Side-chain replacements in a nanobody modelled against a Marinifilum fibronectin type-III domain

A site built from β-strands and their flanking loops asks a binder to satisfy exposed backbone groups as well as side chains. On this fibronectin type-III domain-containing protein from Marinifilum, those side chains included tyrosines, aliphatic residues and charges of both signs, so surface had to be covered without stranding polar groups. Every structure and every effect on binding described here came from computation, and none from experiment.

Target sequence (possibly one domain of the protein): MKNHWTIISKYMLLILMVCNFSSCDNDDTKELEVEIILNKVSYLEFYDSERYQFSWDVESEEHHDFKYSLLLGTTGDNLEVKAKNLEQKYYDVKELEVGTTYYWQVEVIHRGITKKSHISVYKVYDVNDNSLR

Starting nanobody: QVQLQESGGGLVQPGGSLRLSCAASGSISSIDILGWYRQPPGKQREWVATIDKDGTTDYADSVKGRFAISRDNAKNTVYLQMNDLKPEDTAVYYCNALTPNDDSWGQGTQVTVSS

A model of the two together, with the target as the first chain:
């Protein structure tokens, strides 16, 4: 029996348990009264840099100082925090793998209460030639 | 530009099943990402499932284990098998093809799960 496979199985179980706990906690808490709108991911090329801009909007009856987290992953059931404590409604990711499909989501935070958006999908094509998009 | 047309929606009781079809006007064999999305009443469109050209699938947590996406490149058709349907699955379902040049969307098919 190979020890490497047993170790990998244990890590995968721990990762799944953490994700499940986070999902279960969201089911039991009150939600923020906001609507989160995910925008299309923008490929930006300016000067000597290339980046992918993830942006969103938030609709709320009252204007609050919200904080945001961007969650990003390569599978729809295992998104990880890419950026947190954001004050702006965007985040630029400098390196994404060409040919990879990304799943992303935004979490809005106010006074310790959070709400997650739906998940959106983005496929990275050829980042070296904007004319091929 | 690929044109997409959904069919197979309807009214079904909780616990029932439906199979959605999405016919494409052209070849889908070169399309990297095909997917299903849904828009529940009064809510934004949300992701349901994706299938890539290698046949790798992924699902939203709310449908995992109940829904199955598949593609038939020979028939230029994408399917969504929906089992154990629940009232919260009520939505307009949209087929999507993600290409390097643009996103192609169908016009949607209504699924209503009610007793």

Residues were numbered sequentially along each chain, not by an antibody scheme. In the starting model, binder Asp32 in CDR1 formed a salt bridge with target Lys123, and binder Ile33 lay against target Thr101 and Lys123. Framework Trp47 covered target Gly76, Tyr103, Ile119 and Val121, while framework Lys64 paired with target Asp77. CDR2 met target Tyr103 and the nearby loop, and CDR3 reached target Tyr125. At each step, a script made replacements in the binder that was best so far, termed the template.

Step 1 introduced S29F, D58S and P100F, and the predicted verdict for binding was no change. In CDR2, Asp58 had touched target Thr75 and Tyr103 and hydrogen-bonded to the Gly76 backbone, but lay near the like charge of target Asp77. Serine removed that charge and kept only the Tyr103 contact. In CDR3, Phe100 extended proline's contact with target Tyr125 to Leu132, and binder Asp32 gained a hydrogen bond to Tyr125. Position 29 in CDR1 made no lasting contact either way. Gains and losses may have cancelled, and the template was kept.

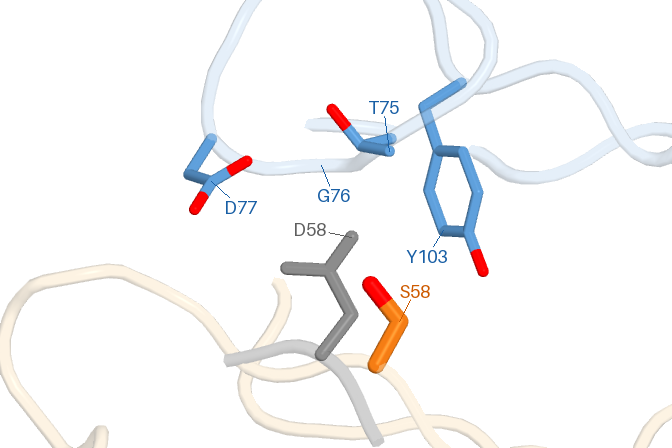
D58S beside target Thr75, Gly76, Asp77 and Tyr103, with the old side chain gray, the new one orange and target residues blue. In every panel, a dashed line is a polar contact in that particular model; the discussion ignores those that don't recur across predictions.

In step 2, T50S, D58G and L98E were predicted to disfavor complex formation strongly relative to the template. In CDR2, Thr50 had hydrogen-bonded to target Tyr103, and in CDR3 the backbone of Leu98 had bonded to target Tyr125. The variant could not be placed reliably. Trimming CDR2 side chains or charging a hydrophobic position might each have been costly, but these effects were not separable.

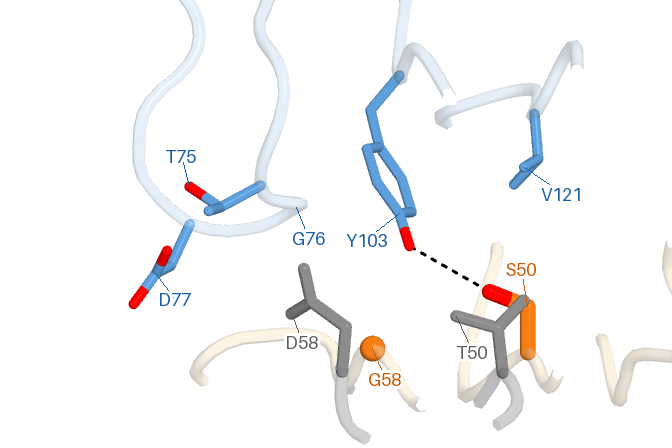
D58G and T50S with target Thr75, Gly76, Asp77, Tyr103 and Val121.

Step 3 combined I33W, D58N and N101S, and the better predicted binder was the template, by far. No dependable pose emerged. Asn101 in CDR3 had only grazed target Leu132 and Arg133, and asparagine at 58 preserved the size of aspartate. Crowding by an indole where Ile33 met target Thr101 was plausible, though not tested alone.

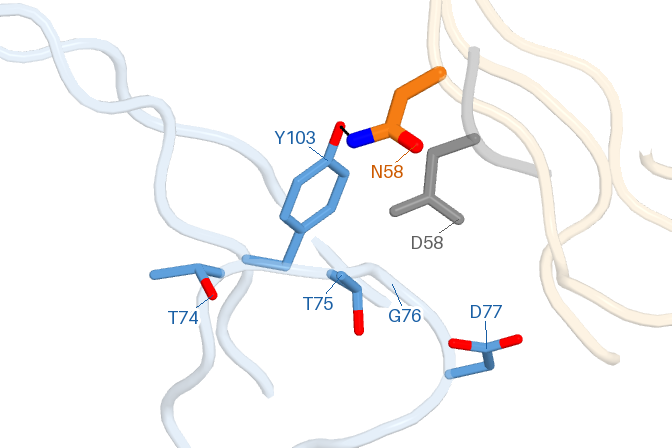
D58N with target Thr74, Thr75, Gly76, Asp77 and Tyr103.

When P100F was introduced by itself in step 4, predicted binding was essentially unchanged. The phenyl ring rested on target Tyr125, as proline had. A larger nonpolar side chain was evidently accommodated without adding much here, and the starting design remained the template.

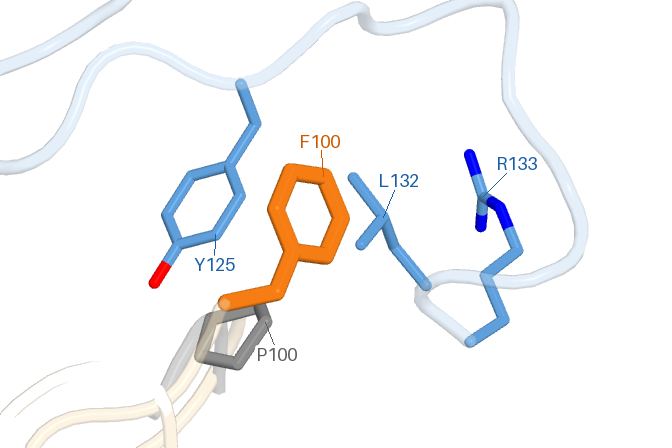
P100F with target Tyr125, Leu132 and Arg133, the old binder laid onto the new pose.

In step 5, T50N, D58T and P100Q appeared in the calculation to disfavor association, and were dropped. The variant's position on the target was uncertain. Both CDR2 residues that had met target Tyr103 changed shape, and a polar amide replaced the proline ring against target Tyr125. Any of these could have contributed.

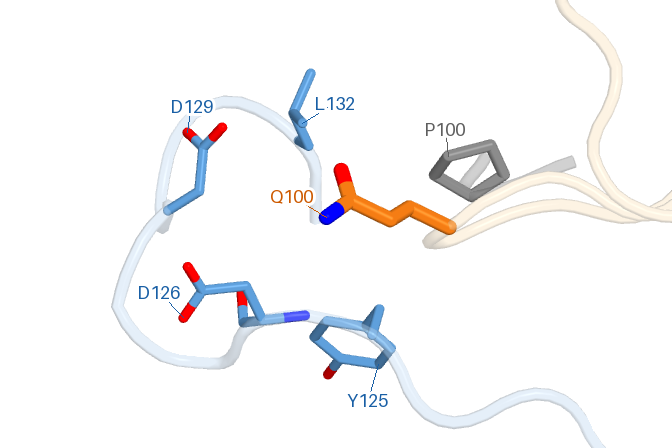
P100Q with target Tyr125, Asp126, Asp129 and Leu132.

Step 6 made D32N, I33L and D103Y, and the template was expected to bind much better than this variant, which had no trustworthy pose. Asparagine lacked the charge for the salt bridge to target Lys123, leucine moved the branch point beside target Thr101, and tyrosine enlarged a CDR3 residue that had only brushed target Lys40. Loss of the ion pair was a reasonable but unproven explanation.

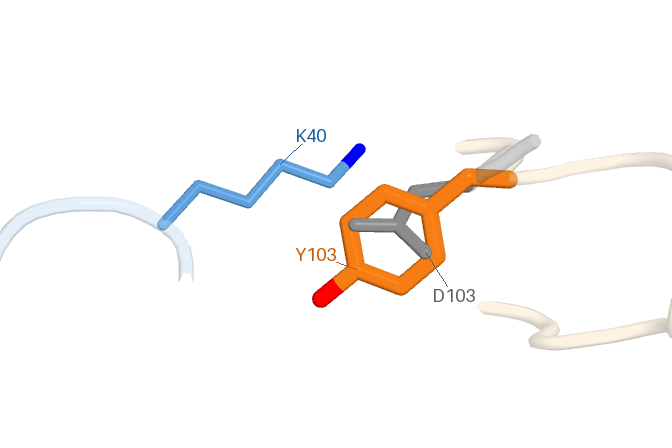
D103Y near target Lys40, the variant laid onto the earlier design's pose.

With S29F, T99E and P100F in step 7, the computed verdict was improvement, and the variant became the template. Phe100 now lay against target Tyr125, Leu132 and Arg133, and its backbone hydrogen-bonded to Tyr125. Binder Asn101 packed against target Tyr122 and bonded to the Lys123 backbone, while binder Asp102 formed a salt bridge with target Lys40. Neither Phe29 nor Glu99 held a persistent contact, although Thr99 had skimmed Tyr125. Because P100F had brought no net gain in steps 1 and 4, Glu99 may have helped arrange CDR3, but it was never isolated.

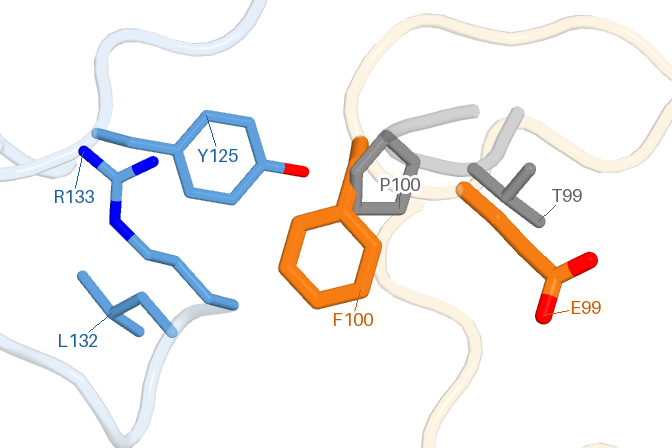
P100F and T99E with target Tyr125, Leu132 and Arg133, the old binder laid onto the new pose.

Against this new template, I33M, Y59L and F100K in step 8 were predicted to hinder complex formation severely. No credible pose was obtained. Ile33 had rested on target Thr101, and Tyr59 in CDR2 had been marginal to target Asp77. Lysine at 100 exchanged a ring for a flexible cation, perhaps unsuited to target Leu132 and Arg133, although the replacements shared responsibility.

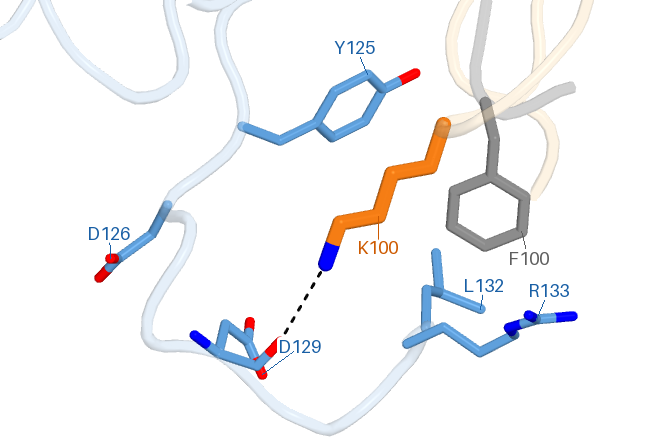
F100K with target Tyr125, Asp126, Asp129, Leu132 and Arg133.

Step 9 tested D32E, N101S and D102T, and the better predicted binder was the template. Glu32 kept the salt bridge to target Lys123 but lost aspartate's hydrogen bond to target Tyr125. Ser101 gave up the contacts with target Tyr122 and the Lys123 backbone, and Thr102 traded the ion pair with target Lys40 for contacts with target Leu38 and His118. The pose shifted, and the new contacts, including one from binder Gln44 to the target Lys116 backbone, apparently did not compensate.

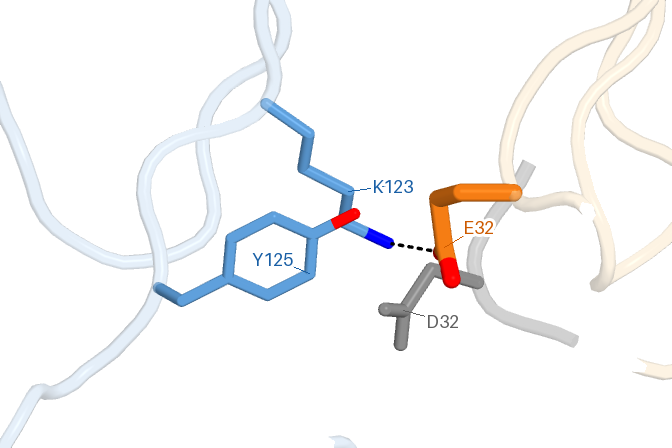
D32E with target Lys123 and Tyr125.

On introducing T50D in step 10, no appreciable change in binding was predicted, and it was not adopted. Aspartate preserved the hydrogen bond to target Tyr103 and also packed against it. A tyrosine hydroxyl can pair with either an alcohol or a carboxylate, which may explain the tolerance.

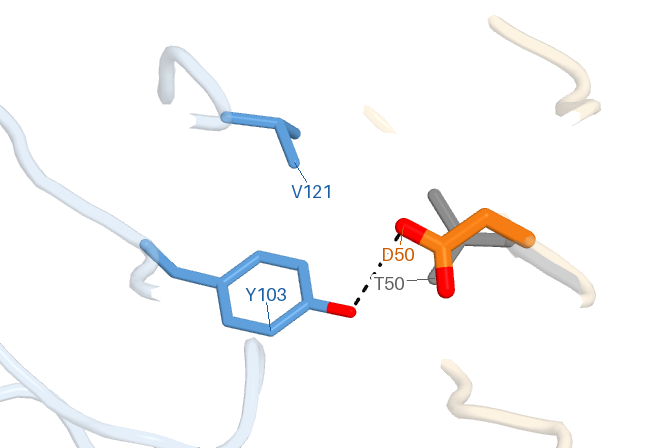
T50D with target Tyr103 and Val121.

In step 11, F100L was computed to disfavor the complex heavily relative to the template. The pose became unreliable, so the contacts of Phe100 with target Tyr125, Leu132 and Arg133 could not be followed. Hydrophobicity alone seemed insufficient. Since proline had served in the starting loop, the preference may have been for a compact or flat ring against Tyr125.

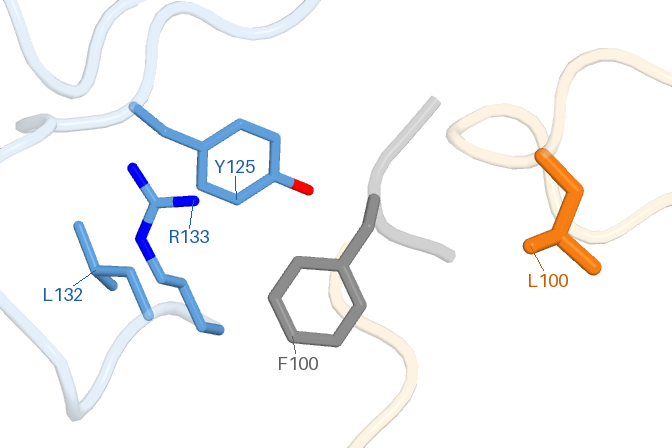
F100L with target Tyr125, Leu132 and Arg133, the variant laid onto the earlier design's pose.

Step 12 made L34M, and the better predicted binder was the variant, which became the template. Neither side chain at this CDR1 position made sustained contact with the target. Elsewhere, framework Tyr37 gained a hydrogen bond to the target Ile119 backbone, and framework Gln44 packed against target Ser117. This position usually points into a nanobody's core, so methionine may have subtly adjusted the binding face, but the contacts did not establish how.

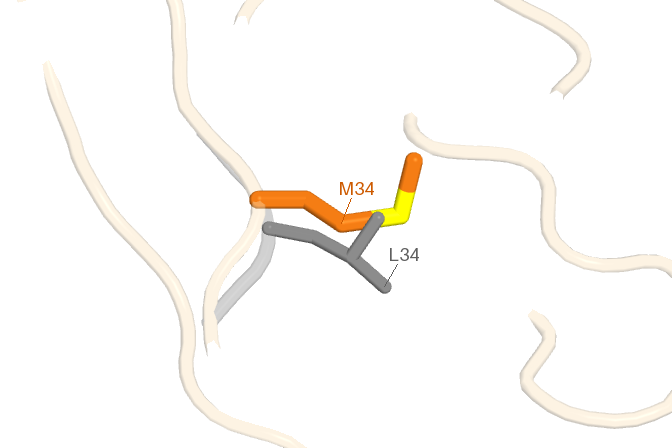
L34M, with no target residue close enough to be drawn.

When D54S, D58S and D103H were introduced in step 13, binding was predicted to improve, and all were carried forward. Ser58 no longer touched target Thr75, but kept the hydrogen bond to the Gly76 backbone without presenting a negative charge to target Asp77. His103 bonded to the target Val121 backbone, whereas aspartate had made no stable contact. Position 54 in CDR2 stayed off the interface. Reduced repulsion and the added backbone bond were both plausible contributors, though D58S had been part of a neutral set in step 1.

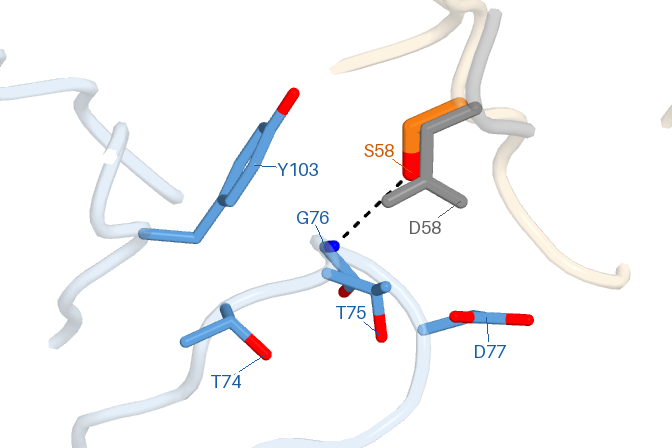
D58S with target Thr74, Thr75, Gly76, Asp77 and Tyr103.

In step 14, D32W was predicted to work strongly against complex formation. Tryptophan made no lasting target contact, forfeiting the salt bridge to target Lys123 and the hydrogen bond to target Tyr125. Binder Thr50 also lost its bond to target Tyr103, and binder Asn101 switched from the backbone of target Lys123 to that of Val41. The small carboxylate thus seemed to help align the wider interface.

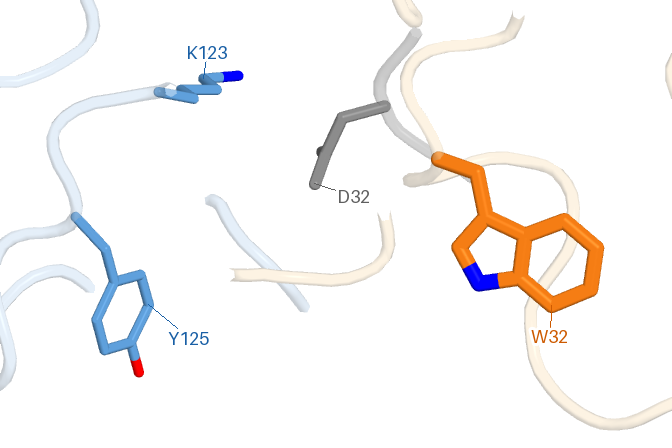
D32W with target Lys123 and Tyr125.

Step 15 examined D32E alone, and the template was by a wide margin the better predicted binder. Glutamate still touched target Lys123 and Tyr125 but formed neither the salt bridge nor the hydrogen bond. Binder Tyr37 and His103 also lost their bonds to the target backbone. Here, as in step 9, an extra methylene seemed to prevent the carboxylate from engaging both partners at once.

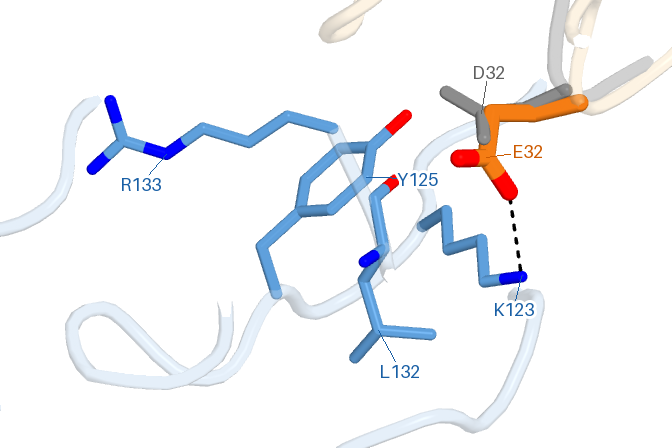
D32E with target Lys123, Tyr125, Leu132 and Arg133.

With I33M in step 16, the predicted verdict was a large impairment. Methionine lay against target Thr101 as isoleucine had, and binder Gln44 and Asn101 even gained packing on target Lys115 and Lys123, respectively. The contacts did not explain the loss. The rigid, β-branched shape of isoleucine may have mattered, consistent with the poor results of sets containing tryptophan, leucine or methionine here.

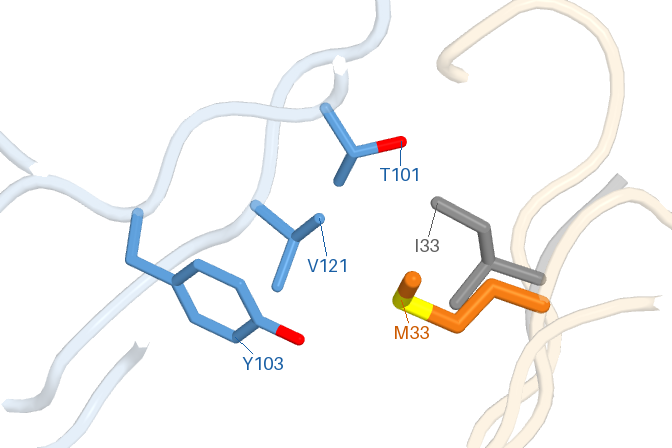
I33M with target Thr101, Tyr103 and Val121.

The best design overall was the template from step 13, carrying S29F, L34M, D54S, D58S, T99E, P100F and D103H. It was predicted to bind far better than the starting nanobody, and its interface was modelled with confidence.

Final nanobody: QVQLQESGGGLVQPGGSLRLSCAASGSIFSIDIMGWYRQPPGKQREWVATIDKSGTTSYADSVKGRFAISRDNAKNTVYLQMNDLKPEDTAVYYCNALEFNDHSWGQGTQVTVSS

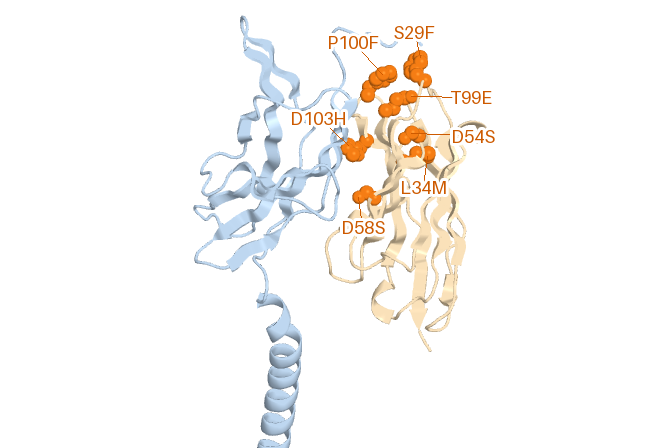
The final complex, with the target pale blue, the binder pale orange and side chains differing from the start as orange spheres.

For this target, the predictions favored a binder with a short carboxylate at 32, bridging target Lys123 and Tyr125, isoleucine at 33 against target Thr101, and phenylalanine at 100 against Tyr125. The best model also bonded to the target backbone through binder Tyr37, Gln44, Asn101 and His103, and paired binder Asp102 and Lys64 with target Lys40 and Asp77. Around target Gly76 and Tyr103 it used Trp47 for packing, a small neutral serine at 58 and a hydrogen-bonding residue at 50, where aspartate had served about as well as threonine. Away from the interface, methionine was preferred to leucine at 34. The predictions argued against a longer or bulkier residue at 32, methionine at 33 and leucine at 100, even where the exchange looked conservative.